The target is an ArsR family transcriptional regulator from Actinomycetes.

Target sequence: MDEVIHAPVRFSIVAALAGVDYADFATIRDAVEVTDSTLSKQASVLEKAGYVKVSKGYVGKRPRTWLSLTRDGRRAYASHLAALRAIAGG

Starting minibinder sequence: LKIEAEKRKDEKGRPYILVTLRVDGFTGKIIIMEVAPGTFFLELVDNDLQAIGRNPEKALDLLVRIWLPKVAAQ

Predicted structure:
Amino acid sequence: MDEVIHAPVRFSIVAALAGVDYADFATIRDAVEVTDSTLSKQASVLEKAGYVKVSKGYVGKRPRTWLSLTRDGRRAYASHLAALRAIAGG
Amino acid sequence: LKIEAEKRKDEKGRPYILVTLRVDGFTGKIIIMEVAPGTFFLELVDNDLQAIGRNPEKALDLLVRIWLPKVAAQ
Repeated sequence: MDEVIHAPVRFSIVAALAGVDYADFATIRDAVEVTDSTLSKQASVLEKAGYVKVSKGYVGKRPRTWLSLTRDGRRAYASHLAALRAIAGG
Repeated sequence: LKIEAEKRKDEKGRPYILVTLRVDGFTGKIIIMEVAPGTFFLELVDNDLQAIGRNPEKALDLLVRIWLPKVAAQ
């Protein structure tokens, strides 16, 4: 088990990002249903682990903070899912 | 929940898809635009939430799953 990804909030963040190339900070915050403060802290843990990249970018009229999974993050998520499916008898 | 999609063009003739979500009299709108070959931009319009990906169906699912609970809380 990857303990960084196994934590409930961090797992939710990674799962939401796995379906996209990028999502803005607010999109992930609302998908995971946490506060700005909580997402910032948990994304920092994932970034330090090398699983999430935090980017600043300009789309439309306002700068945004974007989140994405790194290559390592996508691999770690896929391995974690495979381990969970094996436990569930799949 | 009813989901309808229609092709539209913006003021400059650029094609996009308007996805309309309806439940119990509430309406949500998501736009989908191919911004590069095989790369799609999506926005949940009234909530100003955005996603970019090569699989617009997965990005759409993410935004719909955000929108539904917000309507239910009203």

All structures and binding effects described here are computed, not measured.

The first variant carries P69Q, in the binder's helix, where Pro69 only grazes target Glu33. Swapping in P69Q is predicted to give a stronger binder, and the variant becomes the parent on which further mutations are made. Gln69 lies against Glu33 and hydrogen-bonds to the backbone of target Asp30. Its longer reach may explain the gain, as may the removal of proline from a helix.

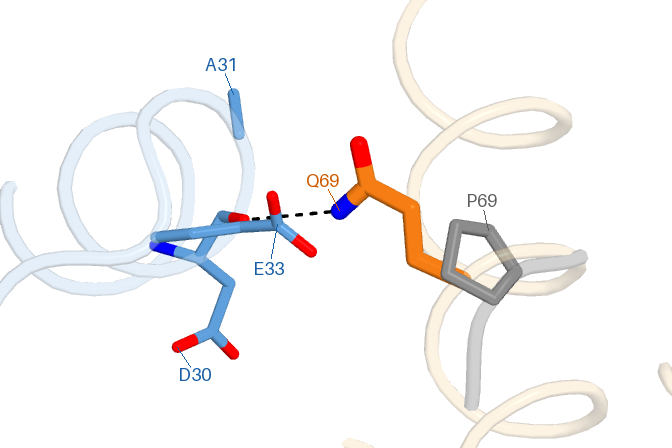
P69Q beside target Asp30, Ala31 and Glu33, with the old side chain gray, the new one orange and target residues blue. Dashes in these pictures mark polar contacts in a single prediction; a bond that most other predictions lack is treated as absent in the text.

In A51L/R54L/Q69S, Gln69 changes along with strand residue Ala51, which brushes target Val20, Tyr22 and Ala23, and loop residue Arg54, which forms a salt bridge with target Asp21. If we introduce these mutations, we expect looser binding, so the parent stays. Leu51 rests on target Val20, Ala23 and Thr27, but Leu54 loses the salt bridge, and Ser69 trades the glutamine's contacts for a hydrogen bond to target Glu33. The losses plausibly outweigh the added packing.

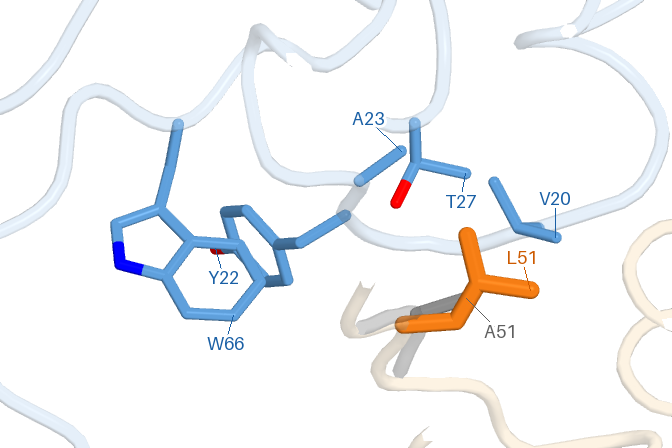
A51L with target Val20, Tyr22, Ala23, Thr27 and Trp66.

K70P replaces a helix lysine that pairs with target Asp30. The modeled complex suggests that it loosens binding relative to the parent. Pro70 makes no lasting contact with the target. Proline also lacks the amide hydrogen that a helix uses, so the cost may lie in the backbone more than in the missing charge.

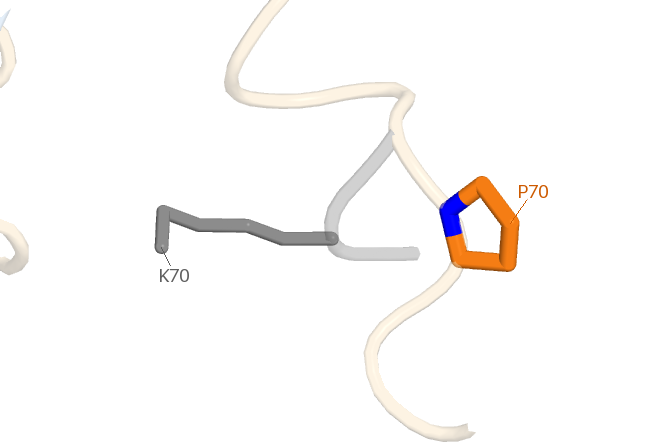
K70P, with the parent laid onto the new pose and no target residue close enough to draw.

Q50H/R54Y/L62E alters Arg54, the partner of target Asp21, and helix residue Leu62, which leans on target Thr27. It also replaces strand residue Gln50, which hydrogen-bonds to target Asp24, Thr27 and Arg64 and touches Val59 and Trp66. This set greatly weakens predicted affinity. No reliable bound arrangement emerges, so contacts cannot show which mutation is responsible.

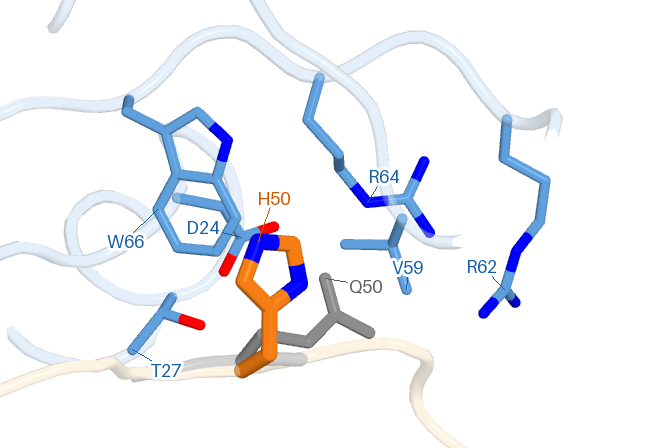
Q50H laid onto the parent's pose, with target Asp24, Thr27, Val59, Arg62, Arg64 and Trp66.

A51I enlarges the strand alanine that skims target Val20, Tyr22 and Ala23. In predicted binding, the variant is improved, and it becomes the parent. Ile51 fits against target Val20 and Thr27. Nearby, binder Asp48 gains a backbone hydrogen bond to target Arg64, and binder Gln50 shifts its packing from Val59 to that arginine. A β-branched hydrophobic residue suits a strand and probably fills space that alanine leaves open.

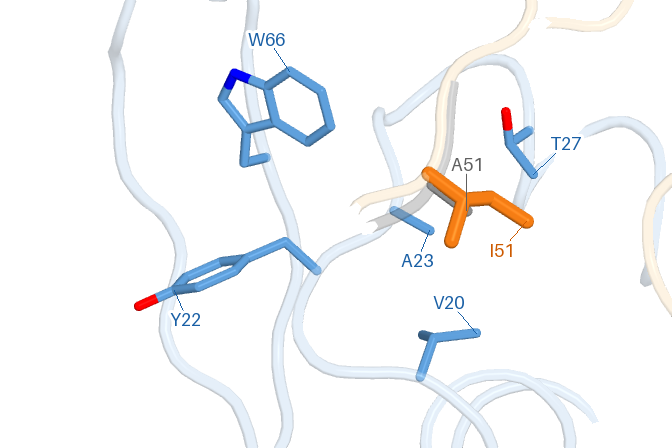
A51I among target Val20, Tyr22, Ala23, Thr27 and Trp66.

Q50F exchanges the glutamine that now lies on target Arg64 and Trp66 and hydrogen-bonds to the arginine. Following this mutation, computed binding is essentially unaltered, and the parent is retained. Phe50 keeps the backbone bonds to target Asp24 and Thr27 and covers Asp24, Val59, Arg64 and Trp66. Broader packing may be offset by the polar contacts with Arg64 that both this position and binder Asp48 give up.

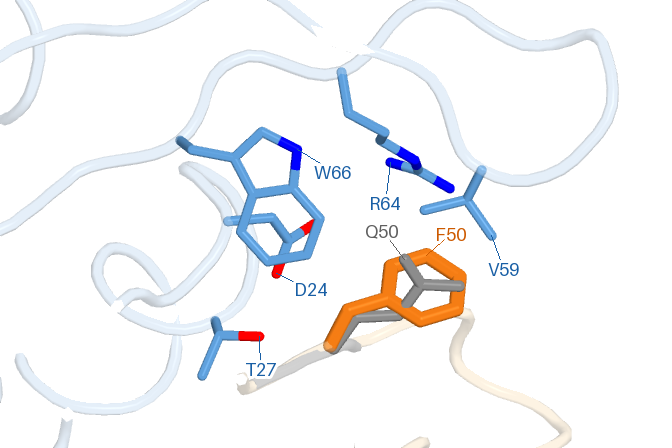
Q50F with target Asp24, Thr27, Val59, Arg64 and Trp66.

I52M/A59I/I66T spans strand and helix. Ile52 sits on target Tyr22, Val59 and Trp66, Ala59 just reaches target Val20, and Ile66 meets target Thr27, Asp30 and Ala31. Swapping in this set is predicted to leave a much weaker binder. Met52 keeps the backbone pairing but loses the packing, Thr66 retains only Asp30, and Ile59 adds little. Lost hydrophobic contact is the likely cause, although it cannot be assigned to one site.

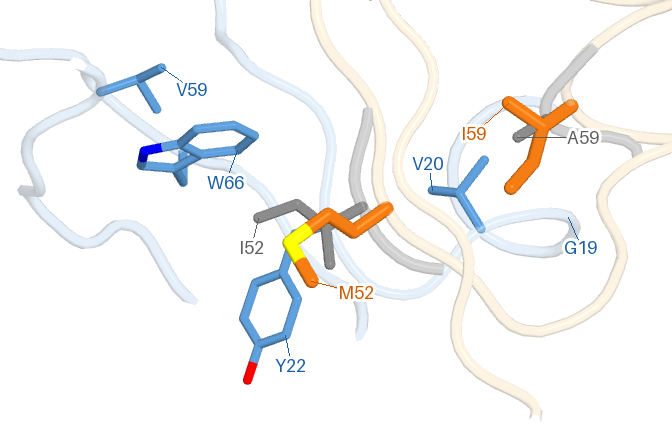
I52M and A59I with target Gly19, Val20, Tyr22, Val59 and Trp66.

I30V shortens a residue in the binder's third strand that has no persistent target contact. If we introduce it, we expect binding to hold steady, and the parent stays. Val30 is equally uninvolved in the interface, which probably explains the indifference.

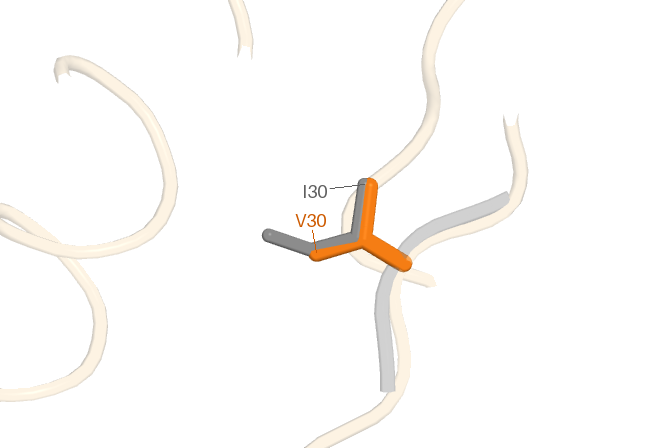
I30V, with no target residue near enough to draw.

L49I changes the shape of a strand residue that rests on target Ala26, Thr27 and Asp30. The modeled complex suggests that it loosens binding sharply. Ile49 still meets Ala26 and Thr27 but no longer Asp30. Branching nearer the backbone may fit this target helix poorly, though the small change in contacts hardly accounts for so large an effect.

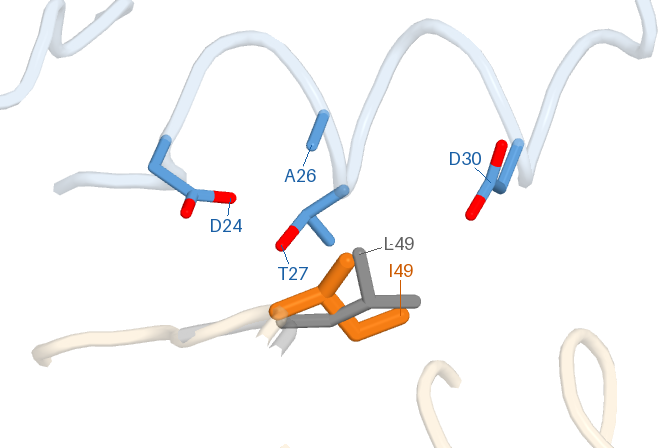
L49I beside target Asp24, Ala26, Thr27 and Asp30.

F41L/Q50F/G53N lies wholly in the binder's strands, where Phe41 touches target Val59, Gln50 engages target Arg64 and Trp66, and Gly53 grazes target Asp21. The combination improves predicted affinity and becomes the parent. Leu41 keeps the Val59 contact, and Phe50 again packs broadly. Asn53 hydrogen-bonds to the backbone of target Gly19 and Asp21 and lies against Val20. Binder Arg54 gains a backbone bond to Asp21, while binder Asp48 loses its own to Arg64. Since Q50F alone is neutral, Asn53 is an attractive explanation, but no variant isolates it.

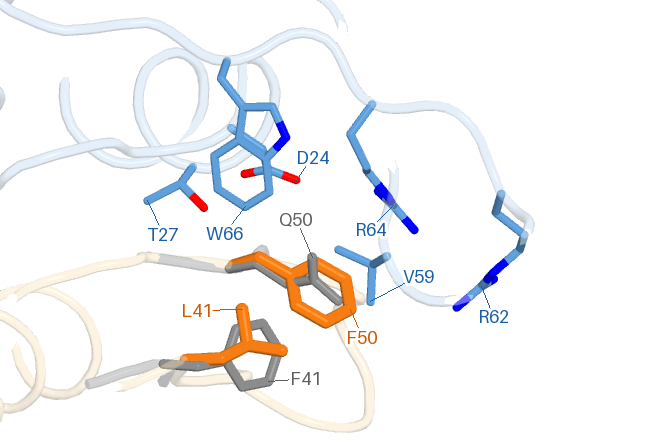
Q50F and F41L with target Asp24, Thr27, Val59, Arg62, Arg64 and Trp66.

I51E/R54K/I66L replaces Ile51, on target Val20 and Thr27; Arg54, bonded to target Asp21; and Ile66, on target Thr27 and Ala31. In predicted binding, the variant is severely impaired. Its placement on the target is too uncertain to give contacts. Burying a carboxylate beside Val20 could be costly, although the other mutations may contribute.

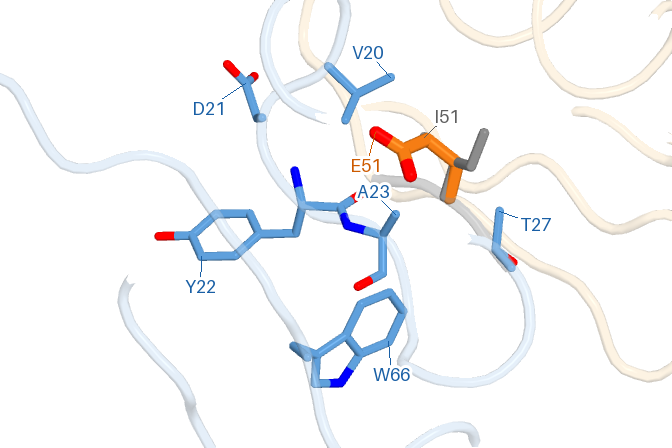
I51E laid onto the parent's pose, with target Val20, Asp21, Tyr22, Ala23, Thr27 and Trp66.

Q69F puts a ring in place of the glutamine that bonds to the backbone of target Asp30 and touches Glu33. Following the mutation, modeled binding is about the same, and the parent stays. Phe69 preserves only the packing against Glu33, which suggests that the hydrogen bond is dispensable.

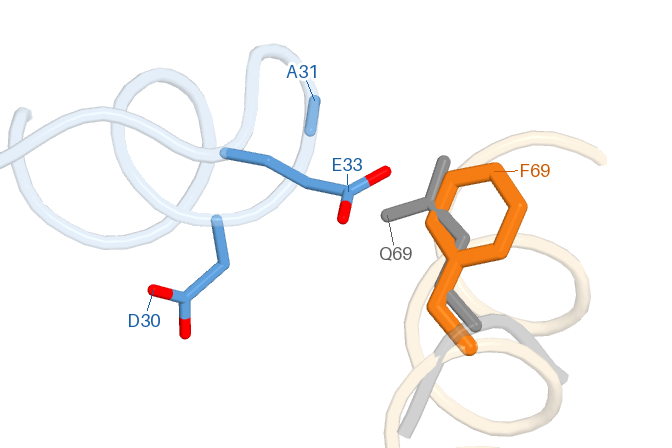
Q69F near target Asp30, Ala31 and Glu33.

D48P/F50L/Q69I changes that glutamine together with Asp48, which forms salt bridges with target Arg62 and Arg64, and Phe50, which covers the patch around target Trp66. If we introduce these mutations, we expect looser binding. Leu50 keeps the same partners as the ring, and Ile69 still meets target Glu33, but Pro48 only brushes target Asp24 and Arg64. The lost salt bridges, or proline's poor fit in a strand, are the likeliest causes.

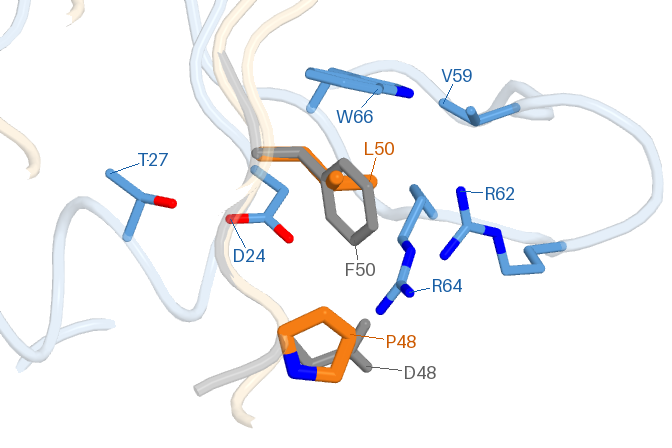
F50L and D48P with target Asp24, Thr27, Val59, Arg62, Arg64 and Trp66.

N53R replaces the asparagine that bonds to the backbone of target Gly19 and Asp21. The modeling suggests that it loosens binding greatly, and no dependable complex is found. A long, charged side chain may be unable to fit where a compact amide approaches the target's main chain.

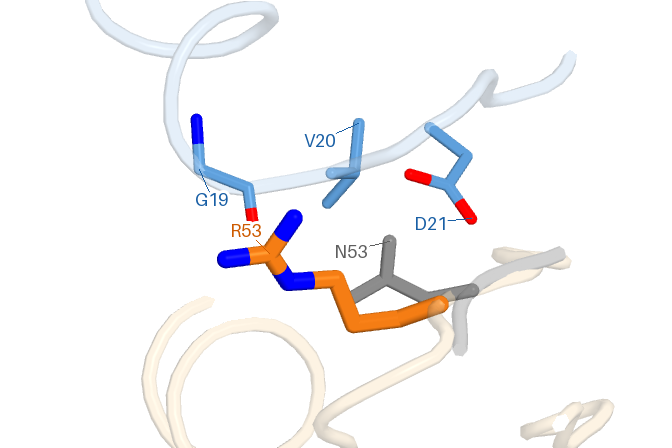
N53R with target Gly19, Val20 and Asp21.

L49R/I52A/Q69W alters Leu49, on target Ala26, Thr27 and Asp30; Ile52, on target Tyr22 and Trp66; and Gln69, beside target Asp30 and Glu33. Swapping these in is predicted to leave a far weaker binder. Arg49 pairs with Asp30 but comes close to the like charge of target Arg29. Ala52 loses Trp66 and the backbone pairing with target Asp21, while Trp69 still touches Glu33. Repulsion and a less well seated strand may both contribute.

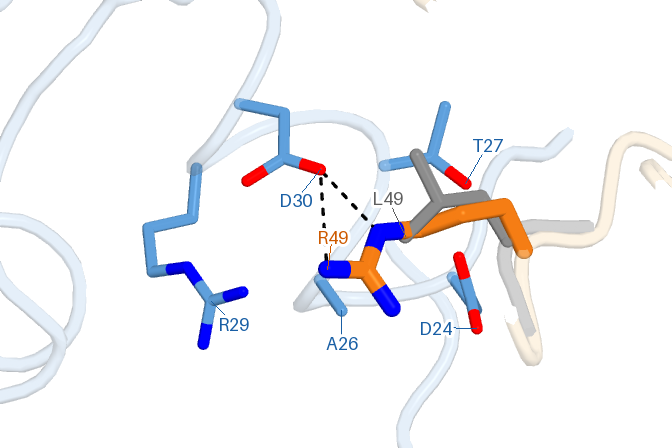
L49R with target Asp24, Ala26, Thr27, Arg29 and Asp30.

K70E reverses the charge of the lysine paired with target Asp30. This mutation weakens predicted affinity. Glu70 places a carboxylate near that of Asp30, and the repulsion apparently outweighs new hydrogen bonds from binder Asp48 and Gln69 to target Arg64 and Glu33, respectively.

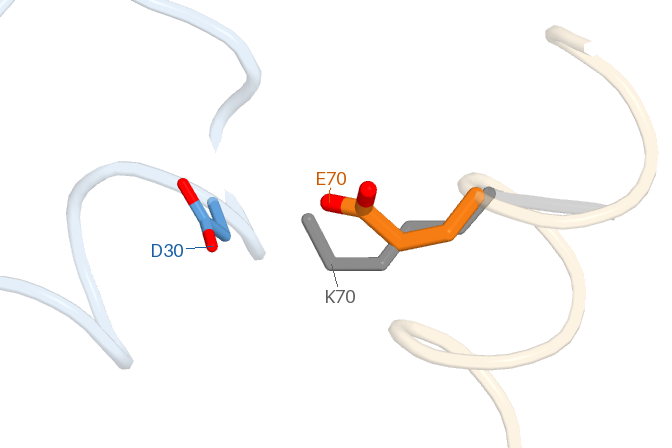
K70E beside target Asp30.

F50N puts a small amide where the ring covers target Asp24, Val59, Arg64 and Trp66. In computed binding, the variant is heavily impaired, with no trustworthy docked structure. Because glutamine serves about as well as phenylalanine in an earlier parent, insufficient reach is a likelier explanation than polarity alone.

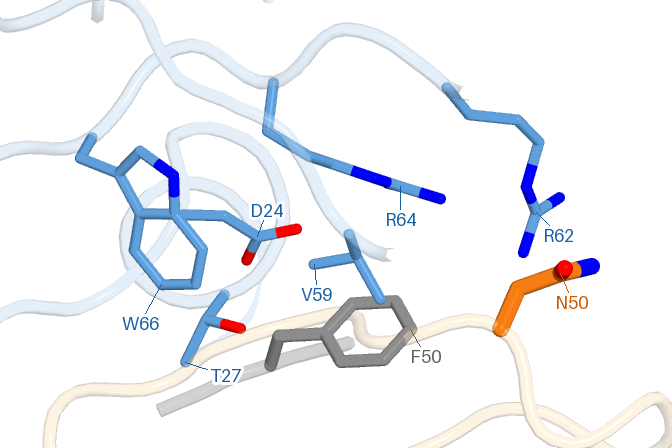
F50N laid onto the parent's pose, with target Asp24, Thr27, Val59, Arg62, Arg64 and Trp66.

K70I substitutes an uncharged side chain for the lysine that bridges to target Asp30. Following this mutation, predicted binding is essentially unaltered, and the parent stays. Ile70 has no stable target contact, so the salt bridge appears optional. The penalties for proline and glutamate here more probably reflect helix distortion and repulsion.

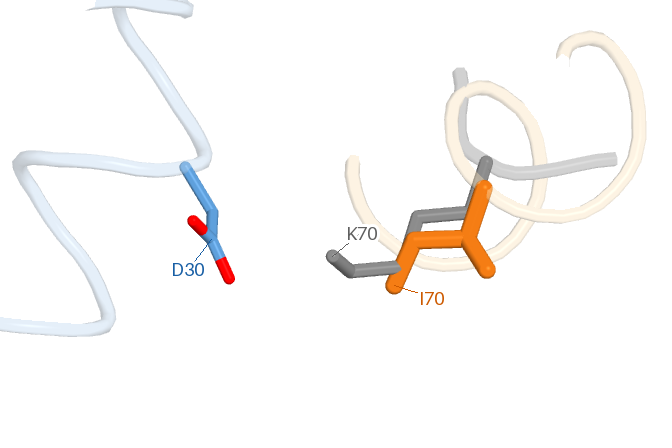
K70I with target Asp30.

Q69R brings a positive charge to the helix position that contacts target Asp30 and Glu33. Swapping it in is predicted to leave an equally good binder, and it is not carried forward. Arg69 forms a salt bridge with Glu33 and bonds to the backbone of target Asp30 and Ala31. These added contacts may only repay the cost of desolvating and ordering a flexible side chain.

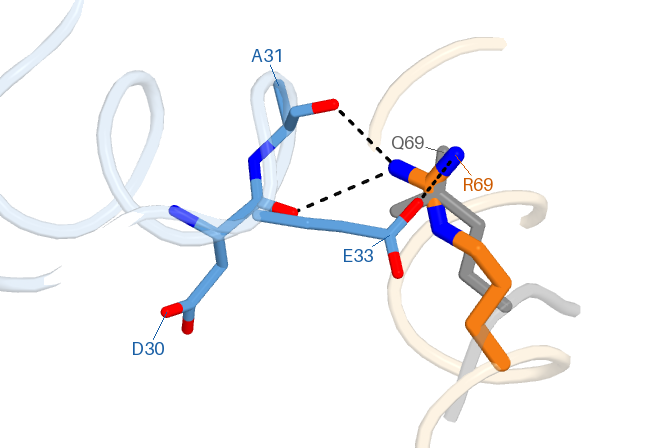
Q69R with target Asp30, Ala31 and Glu33.

The best design overall carries F41L/Q50F/A51I/G53N/P69Q. Its interface is modeled with confidence, and it is predicted to bind far better than the starting design.

Final sequence: LKIEAEKRKDEKGRPYILVTLRVDGFTGKIIIMEVAPGTFLLELVDNDLFIINRNPEKALDLLVRIWLQKVAAQ

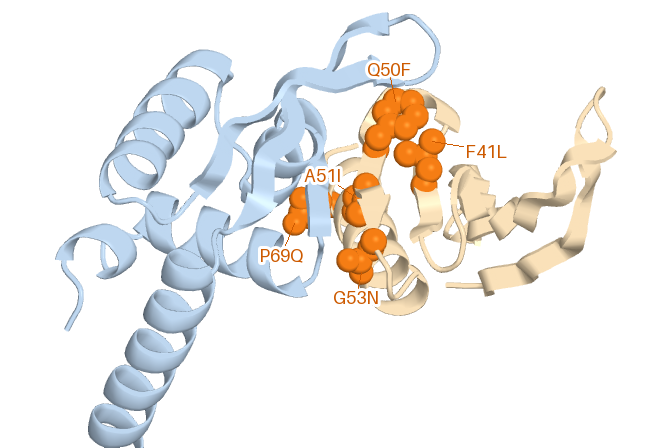
The final complex, with the target pale blue, the binder pale orange and side chains that differ from the start as orange spheres.

The predictions favor a binder strand, residues 48 to 53, that pairs its backbone with target Asp21, Tyr22 and Asp24 and fits side chains closely on both faces. They favor leucine at binder position 49, phenylalanine or glutamine at 50, and isoleucine at 51. Variants with several mutations also support isoleucine at 52, asparagine at 53, and complementary charges at the ends: Asp48 for target Arg62 and Arg64, and Arg54 for target Asp21.

In the binder's helix, Ile66 appears worth keeping, position 69 accepts glutamine, phenylalanine or arginine against target Glu33, and position 70 accepts lysine or isoleucine. The predictions argue against isoleucine at 49, asparagine at 50, arginine at 53, and proline or glutamate at 70. Less directly, they also discourage charged side chains at the hydrophobic positions 49 and 51.